# A minibinder against UPF0234 protein UV80_C0002G0074

Target, the bacterial UPF0234 protein UV80_C0002G0074: MASDSSMDIVCDFNVHELTNAVDQARREILTRYDLKTLGITMDQSDTAITITAPSEYALNATFETLLQKIINRKLSPKILKKKDMEKMGGTNVRYTVELIKALDQETAKKVSAIIRERFPKTKPSIQGQTVRVSSKSRDELQAVIAMFKTEKVVELPLQFTNYR

Starting binder: SERARRLRQLRAAQRLIVKGVTRAYDLNGPDSPEKIDRYKELWYQLTEAFNEFNGEELDRVIEELKEFAEKDEAEEQ

Predicted starting complex, target first:
Amino acid sequence: MASDSSMDIVCDFNVHELTNAVDQARREILTRYDLKTLGITMDQSDTAITITAPSEYALNATFETLLQKIINRKLSPKILKKKDMEKMGGTNVRYTVELIKALDQETAKKVSAIIRERFPKTKPSIQGQTVRVSSKSRDELQAVIAMFKTEKVVELPLQFTNYR
Amino acid sequence: SERARRLRQLRAAQRLIVKGVTRAYDLNGPDSPEKIDRYKELWYQLTEAFNEFNGEELDRVIEELKEFAEKDEAEEQ
Repeated sequence: MASDSSMDIVCDFNVHELTNAVDQARREILTRYDLKTLGITMDQSDTAITITAPSEYALNATFETLLQKIINRKLSPKILKKKDMEKMGGTNVRYTVELIKALDQETAKKVSAIIRERFPKTKPSIQGQTVRVSSKSRDELQAVIAMFKTEKVVELPLQFTNYR
Repeated sequence: SERARRLRQLRAAQRLIVKGVTRAYDLNGPDSPEKIDRYKELWYQLTEAFNEFNGEELDRVIEELKEFAEKDEAEEQ
């Protein structure tokens, strides 16, 4: 912390807002004439949203309804990582939608390594589920941000916070 | 069928909106309300037109979306 400027790189989102979005999506699928009788389920856990439906049409319509509610609540669509459709018993199909809420150890190491390689004067440090980046130059911190925003070096919903 | 064709149109439009919203969040963070608000309005209009079987309105909103998204992408560069 000496005289350096710093910032934190995180993957985070408001879980309360996500739960509200899922609840809104559930209510809508229970009222839409094309979906309400299909027995669609949408289950939220800490790590995923699981959608089960009796057809690919219904599964996709439900996921798109969820996306609408996500967008309406100012949540980035990148917090959702949809896996490939899975076939269940009978004609039921499922999406497992992973929630990207933290930098795990592997991705934090990847983010830190990219920063260290491209910005050797910076000091990236993994702190739990965040990467703190220190630099003597605020301009260099902005260049790090610009790299992640424009060069697509990772496919993660990164946020840049706690500027010091 | 016509309904299936319209569903494919709706899905394509929705993907374009998701792309635009994602881009807005990536570049400006959650404090980019004007572009995001416009994409949200277009999503509601698309959904309403589709659900009411109003193909003329669906086509009109899709054209508005394409024009807005093209302008949005050009400004990114």

All structures and binding outcomes described here came from computational prediction, not from measurement.

## Helix 1 and the residues around F53

The first candidate changed the binder at R11->A and E70->A, and predicted binding was essentially unchanged. R11, in helix 1, had rested against the target's N60 and formed a salt bridge with its E64, whereas alanine only grazed E64. Position 70, in helix 3, had no lasting contact either way. The salt bridge seemed dispensable here, and the starting binder remained the best design so far.

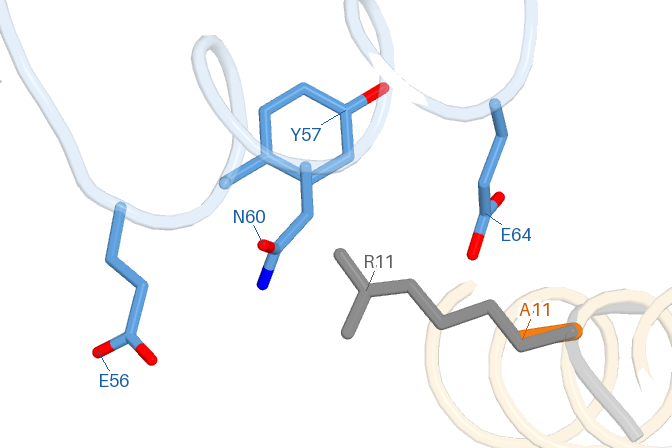
R11->A near the target's E56, Y57, N60 and E64, with the old side chain gray, the new one orange and target residues blue. Dashes in these pictures mark polar contacts in a single prediction; the text counts only contacts that most of the models share.

F53->H, in the binder's loop after helix 2, was predicted to be neutral and was not kept. Phenylalanine had only brushed the target's Y33, and the more polar histidine made no consistent contact, so there was probably little to lose.

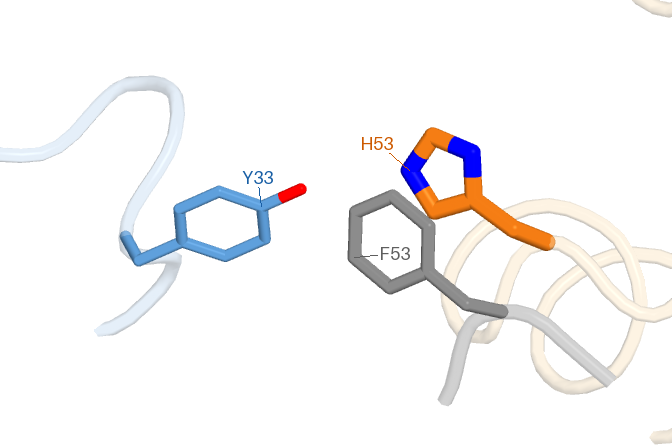
F53->H beside the target's Y33.

Changing both R3->E and L27->R, at opposite ends of helix 1, left predicted binding about the same. The binder lost the hydrogen bond from R3 to the target's Y33. Meanwhile, arginine at 27 settled against the target's T150, where leucine had lightly touched K149 and T150. The effects may have been small or may have cancelled, and neither change was retained.

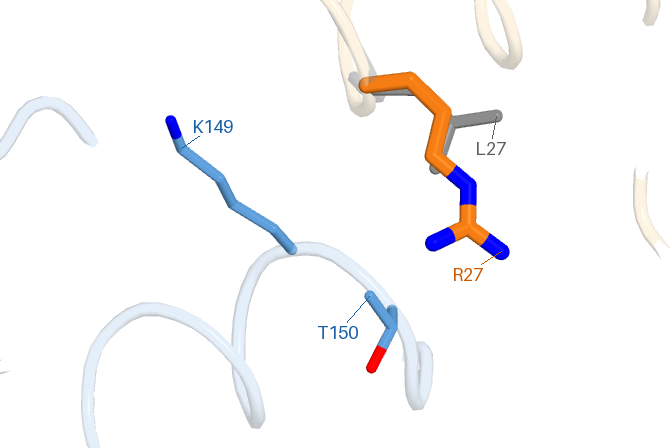
L27->R near the target's K149 and T150.

With L27->A alone, the candidate was expected to be a much weaker binder and was dropped. It could not be placed reliably on the target. Leucine's faint contacts with the target's K149 and T150 did not account for so large a loss. A long side chain may have helped to support this end of helix 1, which would fit the tolerance of arginine.

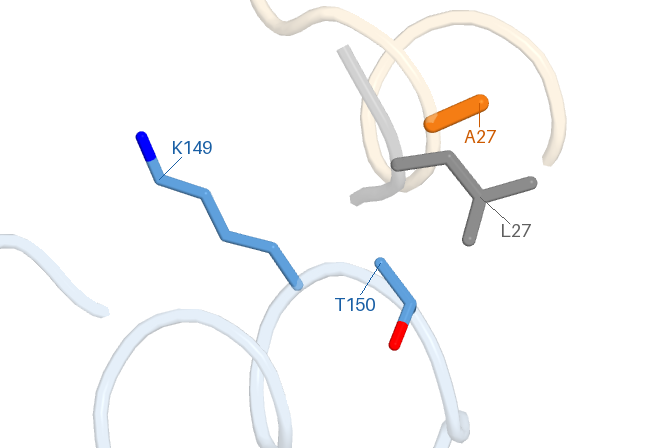
L27->A near the target's K149 and T150.

R3->V was predicted to be deleterious, and the starting binder stayed in place. The binding arrangement became uncertain. Valine could not reproduce arginine's hydrogen bond to the target's Y33, but the candidate with glutamate had also lost that bond without a net penalty. Valine's poorer fit to a helix was a possible, unconfirmed cause.

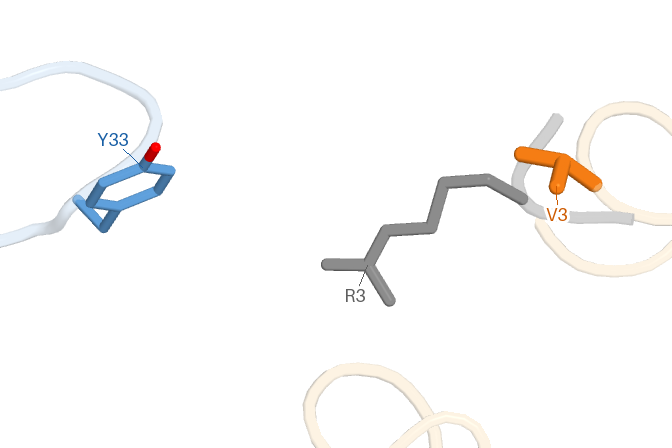
R3->V beside the target's Y33.

The next candidate combined L27->F with F53->W and was predicted to bind more weakly, so it was set aside. The original binder residues had sat at the margins, L27 by the target's K149 and T150 and F53 by its Y33. With larger rings at both positions, no dependable model of the complex emerged. Either ring might have been hard to accommodate, but their effects could not be separated.

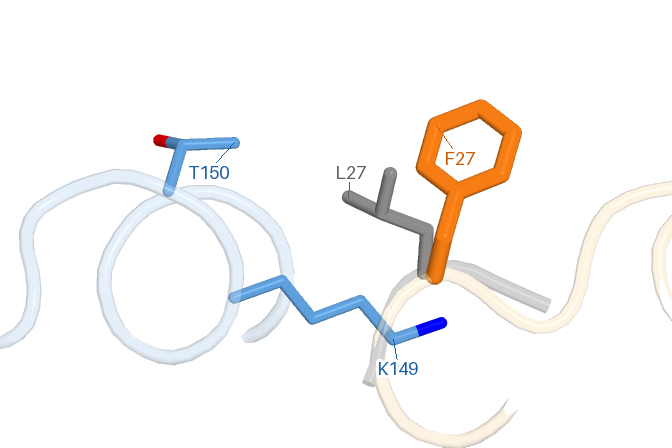
L27->F near the target's K149 and T150, with the variant laid onto the earlier design's pose.

## The face of helix 2

Y44->R together with N51->D, both in the binder's helix 2, was predicted to be neutral. Y44 had skimmed the target's Q68, and N51 its R32 and Y33. Neither replacement held a contact, and the aspartate formed no lasting salt bridge with the nearby R32. The pair was not adopted.

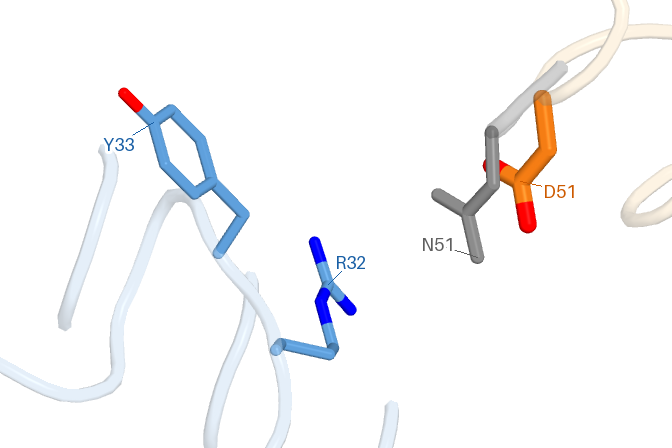
N51->D near the target's R32 and Y33.

When Y44->R was made by itself, predicted binding was improved, and this candidate became the best design so far. Arginine touched the target's Q68 only lightly, as tyrosine had, so direct contacts did not explain the gain. A flexible, helix-friendly charged residue may have suited this edge position. The comparison with the previous candidate suggested that N51->D had offset the benefit.

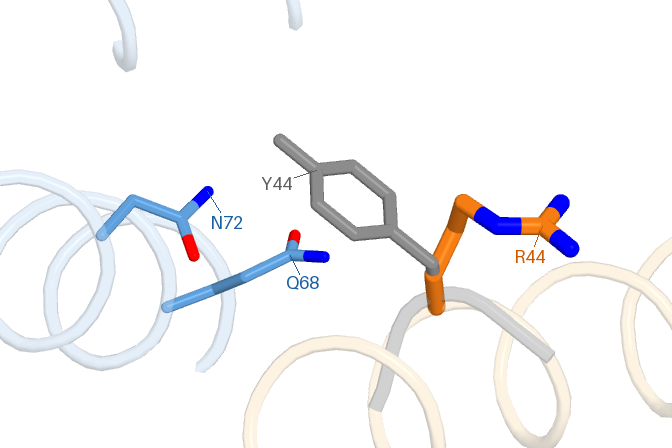
Y44->R near the target's Q68 and N72.

## The end of helix 1 and the target's K74 to K78

Y25->L and L27->N, made on the design carrying R44, reduced predicted binding and were discarded. The binder's Y25 had lain along the target's K74, L75 and S76 and hydrogen-bonded to the backbone of K74 and L75. Leucine, with no hydroxyl, kept only the S76 contact. At 27, leucine had rested on the target's T150 in this design, while asparagine just reached K149. The binder's V21 also lost its contact with the target's P77. Either change could have contributed.

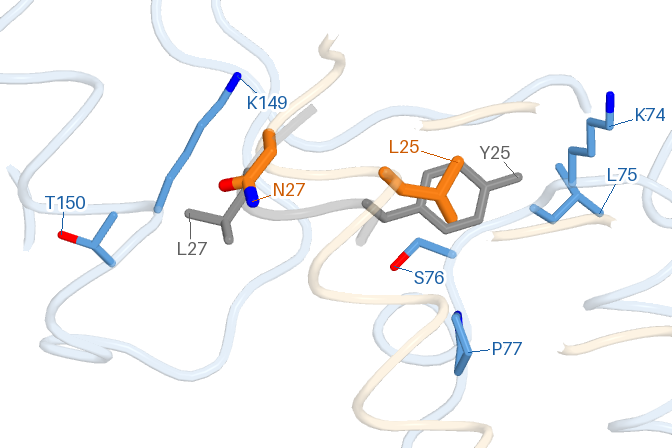
Y25->L and L27->N with the target's K74, L75, S76, P77, K149 and T150.

A candidate with Y25->D and W43->Q was predicted to bind far more weakly and was not pursued. Besides the binder's Y25, it removed the helix 2 tryptophan that had covered the target's Q68 and I71. The model gave no trustworthy placement. Exchanging both aromatics for smaller polar residues probably sacrificed much of the buried surface, though neither change was tested alone.

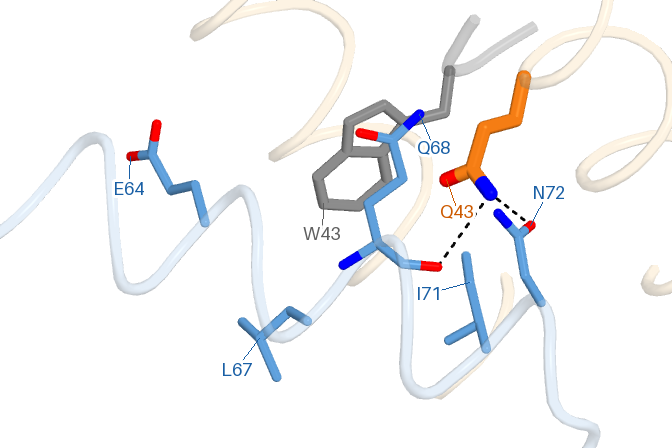
W43->Q near the target's E64, L67, Q68, I71 and N72.

D26->E was predicted to be deleterious, leaving the best design so far as it was. The binder's D26 had formed a salt bridge with the target's K78. Glutamate preserved the charge and added just one methylene group, yet the binder's position became uncertain. This suggested that reach and geometry mattered here as well as charge.

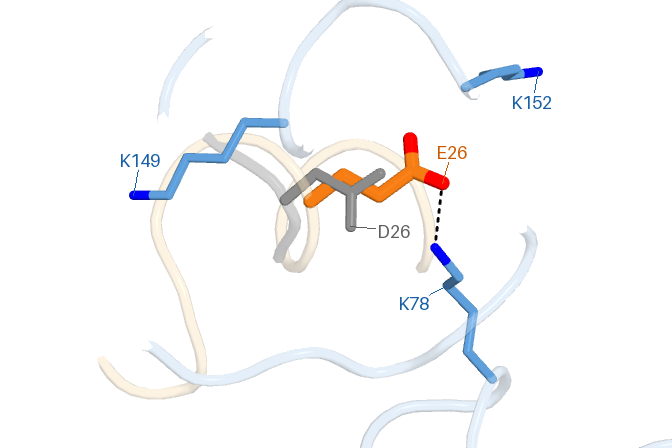
D26->E near the target's K78, K149 and K152.

After T22->W, predicted binding was sharply reduced, and the change was rejected. The binder's small threonine had sat against the target's K78, and with tryptophan no convincing complex was obtained. The large, rigid ring may have found too little room between helix 1 and the target.

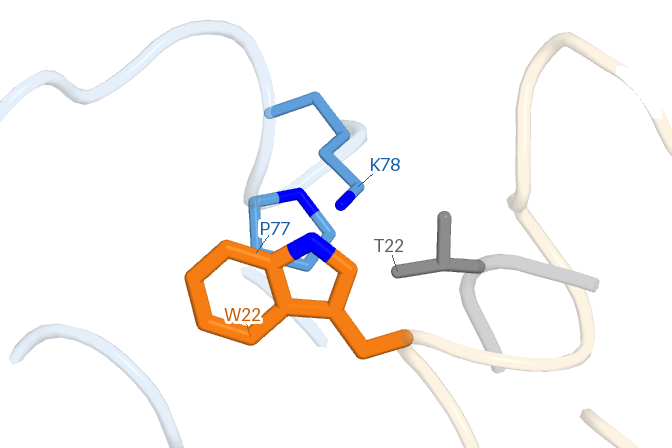
T22->W beside the target's P77 and K78.

## The groove between helices 1 and 2

The candidate with T22->I and K40->D was expected to be a much stronger binder and became the best design so far. Isoleucine, branched like threonine but nonpolar, lay against the target's P77 instead of K78. In helix 2, lysine had rested on the target's I71 and N72, while aspartate kept the N72 contact and hydrogen-bonded to Q68.

The binder also shifted. Its R3 gained packing and a hydrogen bond with the target's Y33, and its L7 reached D34. Its V18 and V21 left P77, and its Y25 lost the hydrogen bond to the K74 backbone. A nonpolar partner for proline and one less positive charge near a lysine-rich surface were both plausible advantages, but neither change could be credited alone.

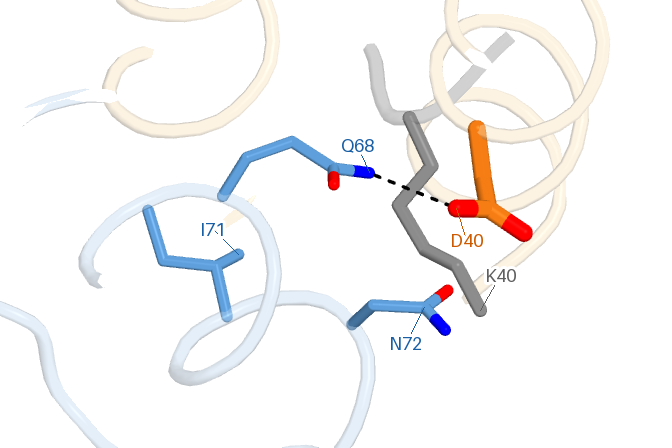
K40->D with the target's Q68, I71 and N72.

Adding V21->M and E76->S was predicted to be beneficial, and both were carried into the new best design so far. The binder's valine had contacted the target's I71, whereas the longer, flexible methionine spread across Q68, I71 and N72. Position 76, in the binder's helix 3, had no stable target contact before or after. Fuller packing by methionine was the likelier explanation, although it was not isolated.

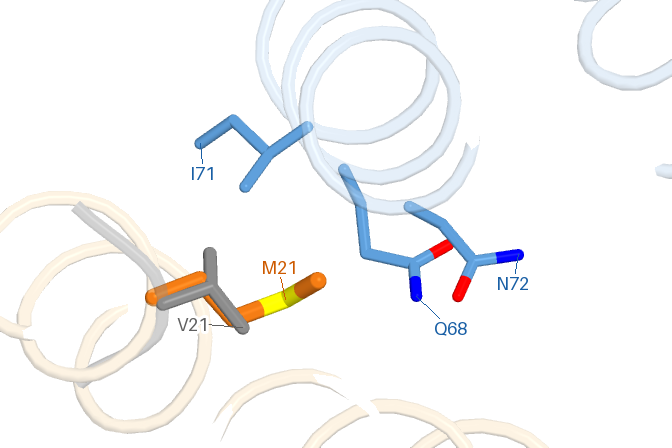
V21->M with the target's Q68, I71 and N72.

## Positions 25 and 40 and the patch facing Y33 and D34

Y25->K with F53->A greatly reduced predicted binding, and the pair was not kept. The binder's Y25 had by then covered the target's I71 and K74 through P77, with a hydrogen bond to the S76 backbone, and its F53 had rested on Y33. The candidate docked differently. Lysine hydrogen-bonded to the backbone of the target's P77 and L80 and formed a salt bridge with E155, while alanine made no lasting contact. The new polar interactions apparently did not make up for the original fit.

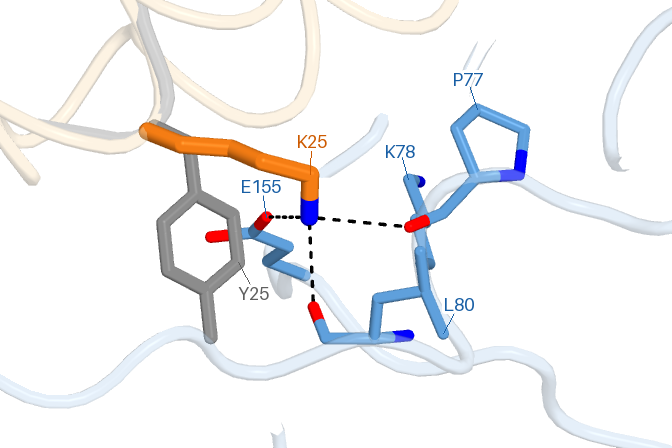
Y25->K with the target's P77, K78, L80 and E155, the old binder laid onto the new pose.

With Y25->V and F50->K, the candidate was predicted to bind much more weakly and was abandoned. It too adopted a different arrangement. Valine met the target's F63, L67, P77 and L80, but could not supply tyrosine's backbone hydrogen bond. In helix 2, the binder's F50 had lain against the target's D34, and lysine did not engage it despite the opposite charge. The loss could not be assigned to one change.

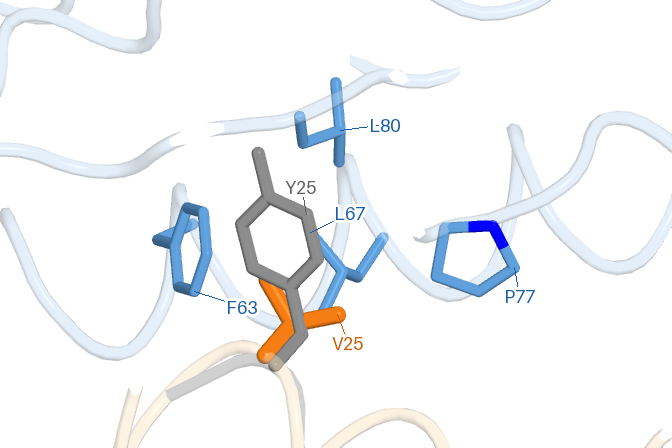
Y25->V with the target's F63, L67, P77 and L80, the old binder laid onto the new pose.

D40->V and F53->G together left predicted binding roughly unchanged and were not adopted. Valine still touched the target's N72 but lacked the hydrogen bond to Q68. Glycine gave up the contact with the target's Y33, and the binder's M21 no longer rested on N72. Neither the hydrogen bond from position 40 nor the ring at 53 therefore appeared essential.

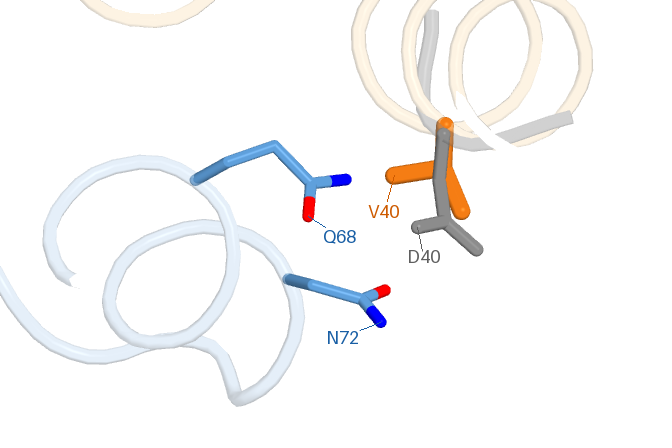
D40->V near the target's Q68 and N72.

## What the predictions favored

The best design overall carried V21->M, T22->I, K40->D, Y44->R and E76->S. It was predicted to bind far more tightly than the starting binder, with a confidently modelled interface.

Final binder: SERARRLRQLRAAQRLIVKGMIRAYDLNGPDSPEKIDRYDELWRQLTEAFNEFNGEELDRVIEELKEFAEKDEAESQ

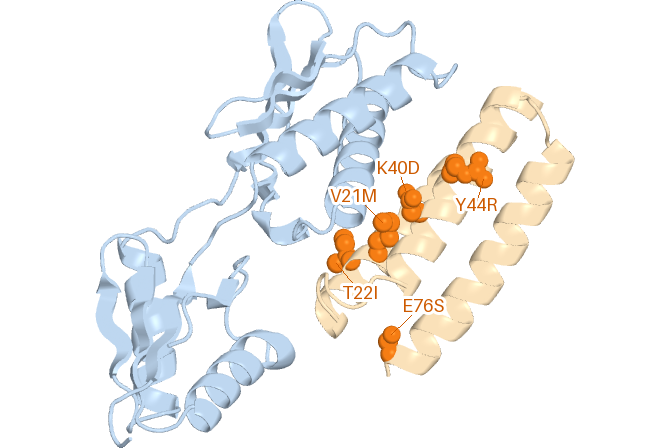
The final complex, with the target pale blue, the binder pale orange and side chains that differ from the start as orange spheres.

The predictions favored broad packing over the target's stretch from Q68 to P77. The binder supplied it with a long, flexible methionine at 21, a compact nonpolar isoleucine at 22, and a tyrosine at 25 that combined ring packing with a backbone hydrogen bond. Its W43 also covered the target's E28, T65 and Q68 and hydrogen-bonded to E28. Every candidate that replaced Y25 or W43 had reduced predicted binding, though each carried a second change.

Around this core, the predictions favored arginine over tyrosine at binder position 44 and, before the binder shifted, aspartate over glutamate at 26 and a long side chain such as leucine or arginine at 27. Position 40 accommodated a short residue, either aspartate or valine. The binder's R11 salt bridge and F53 ring appeared less critical.

The changes to avoid, by these predictions, were a bulky ring at 22, alanine at 27, valine at 3, and trading the aromatics at 25 and 43 for smaller or charged side chains.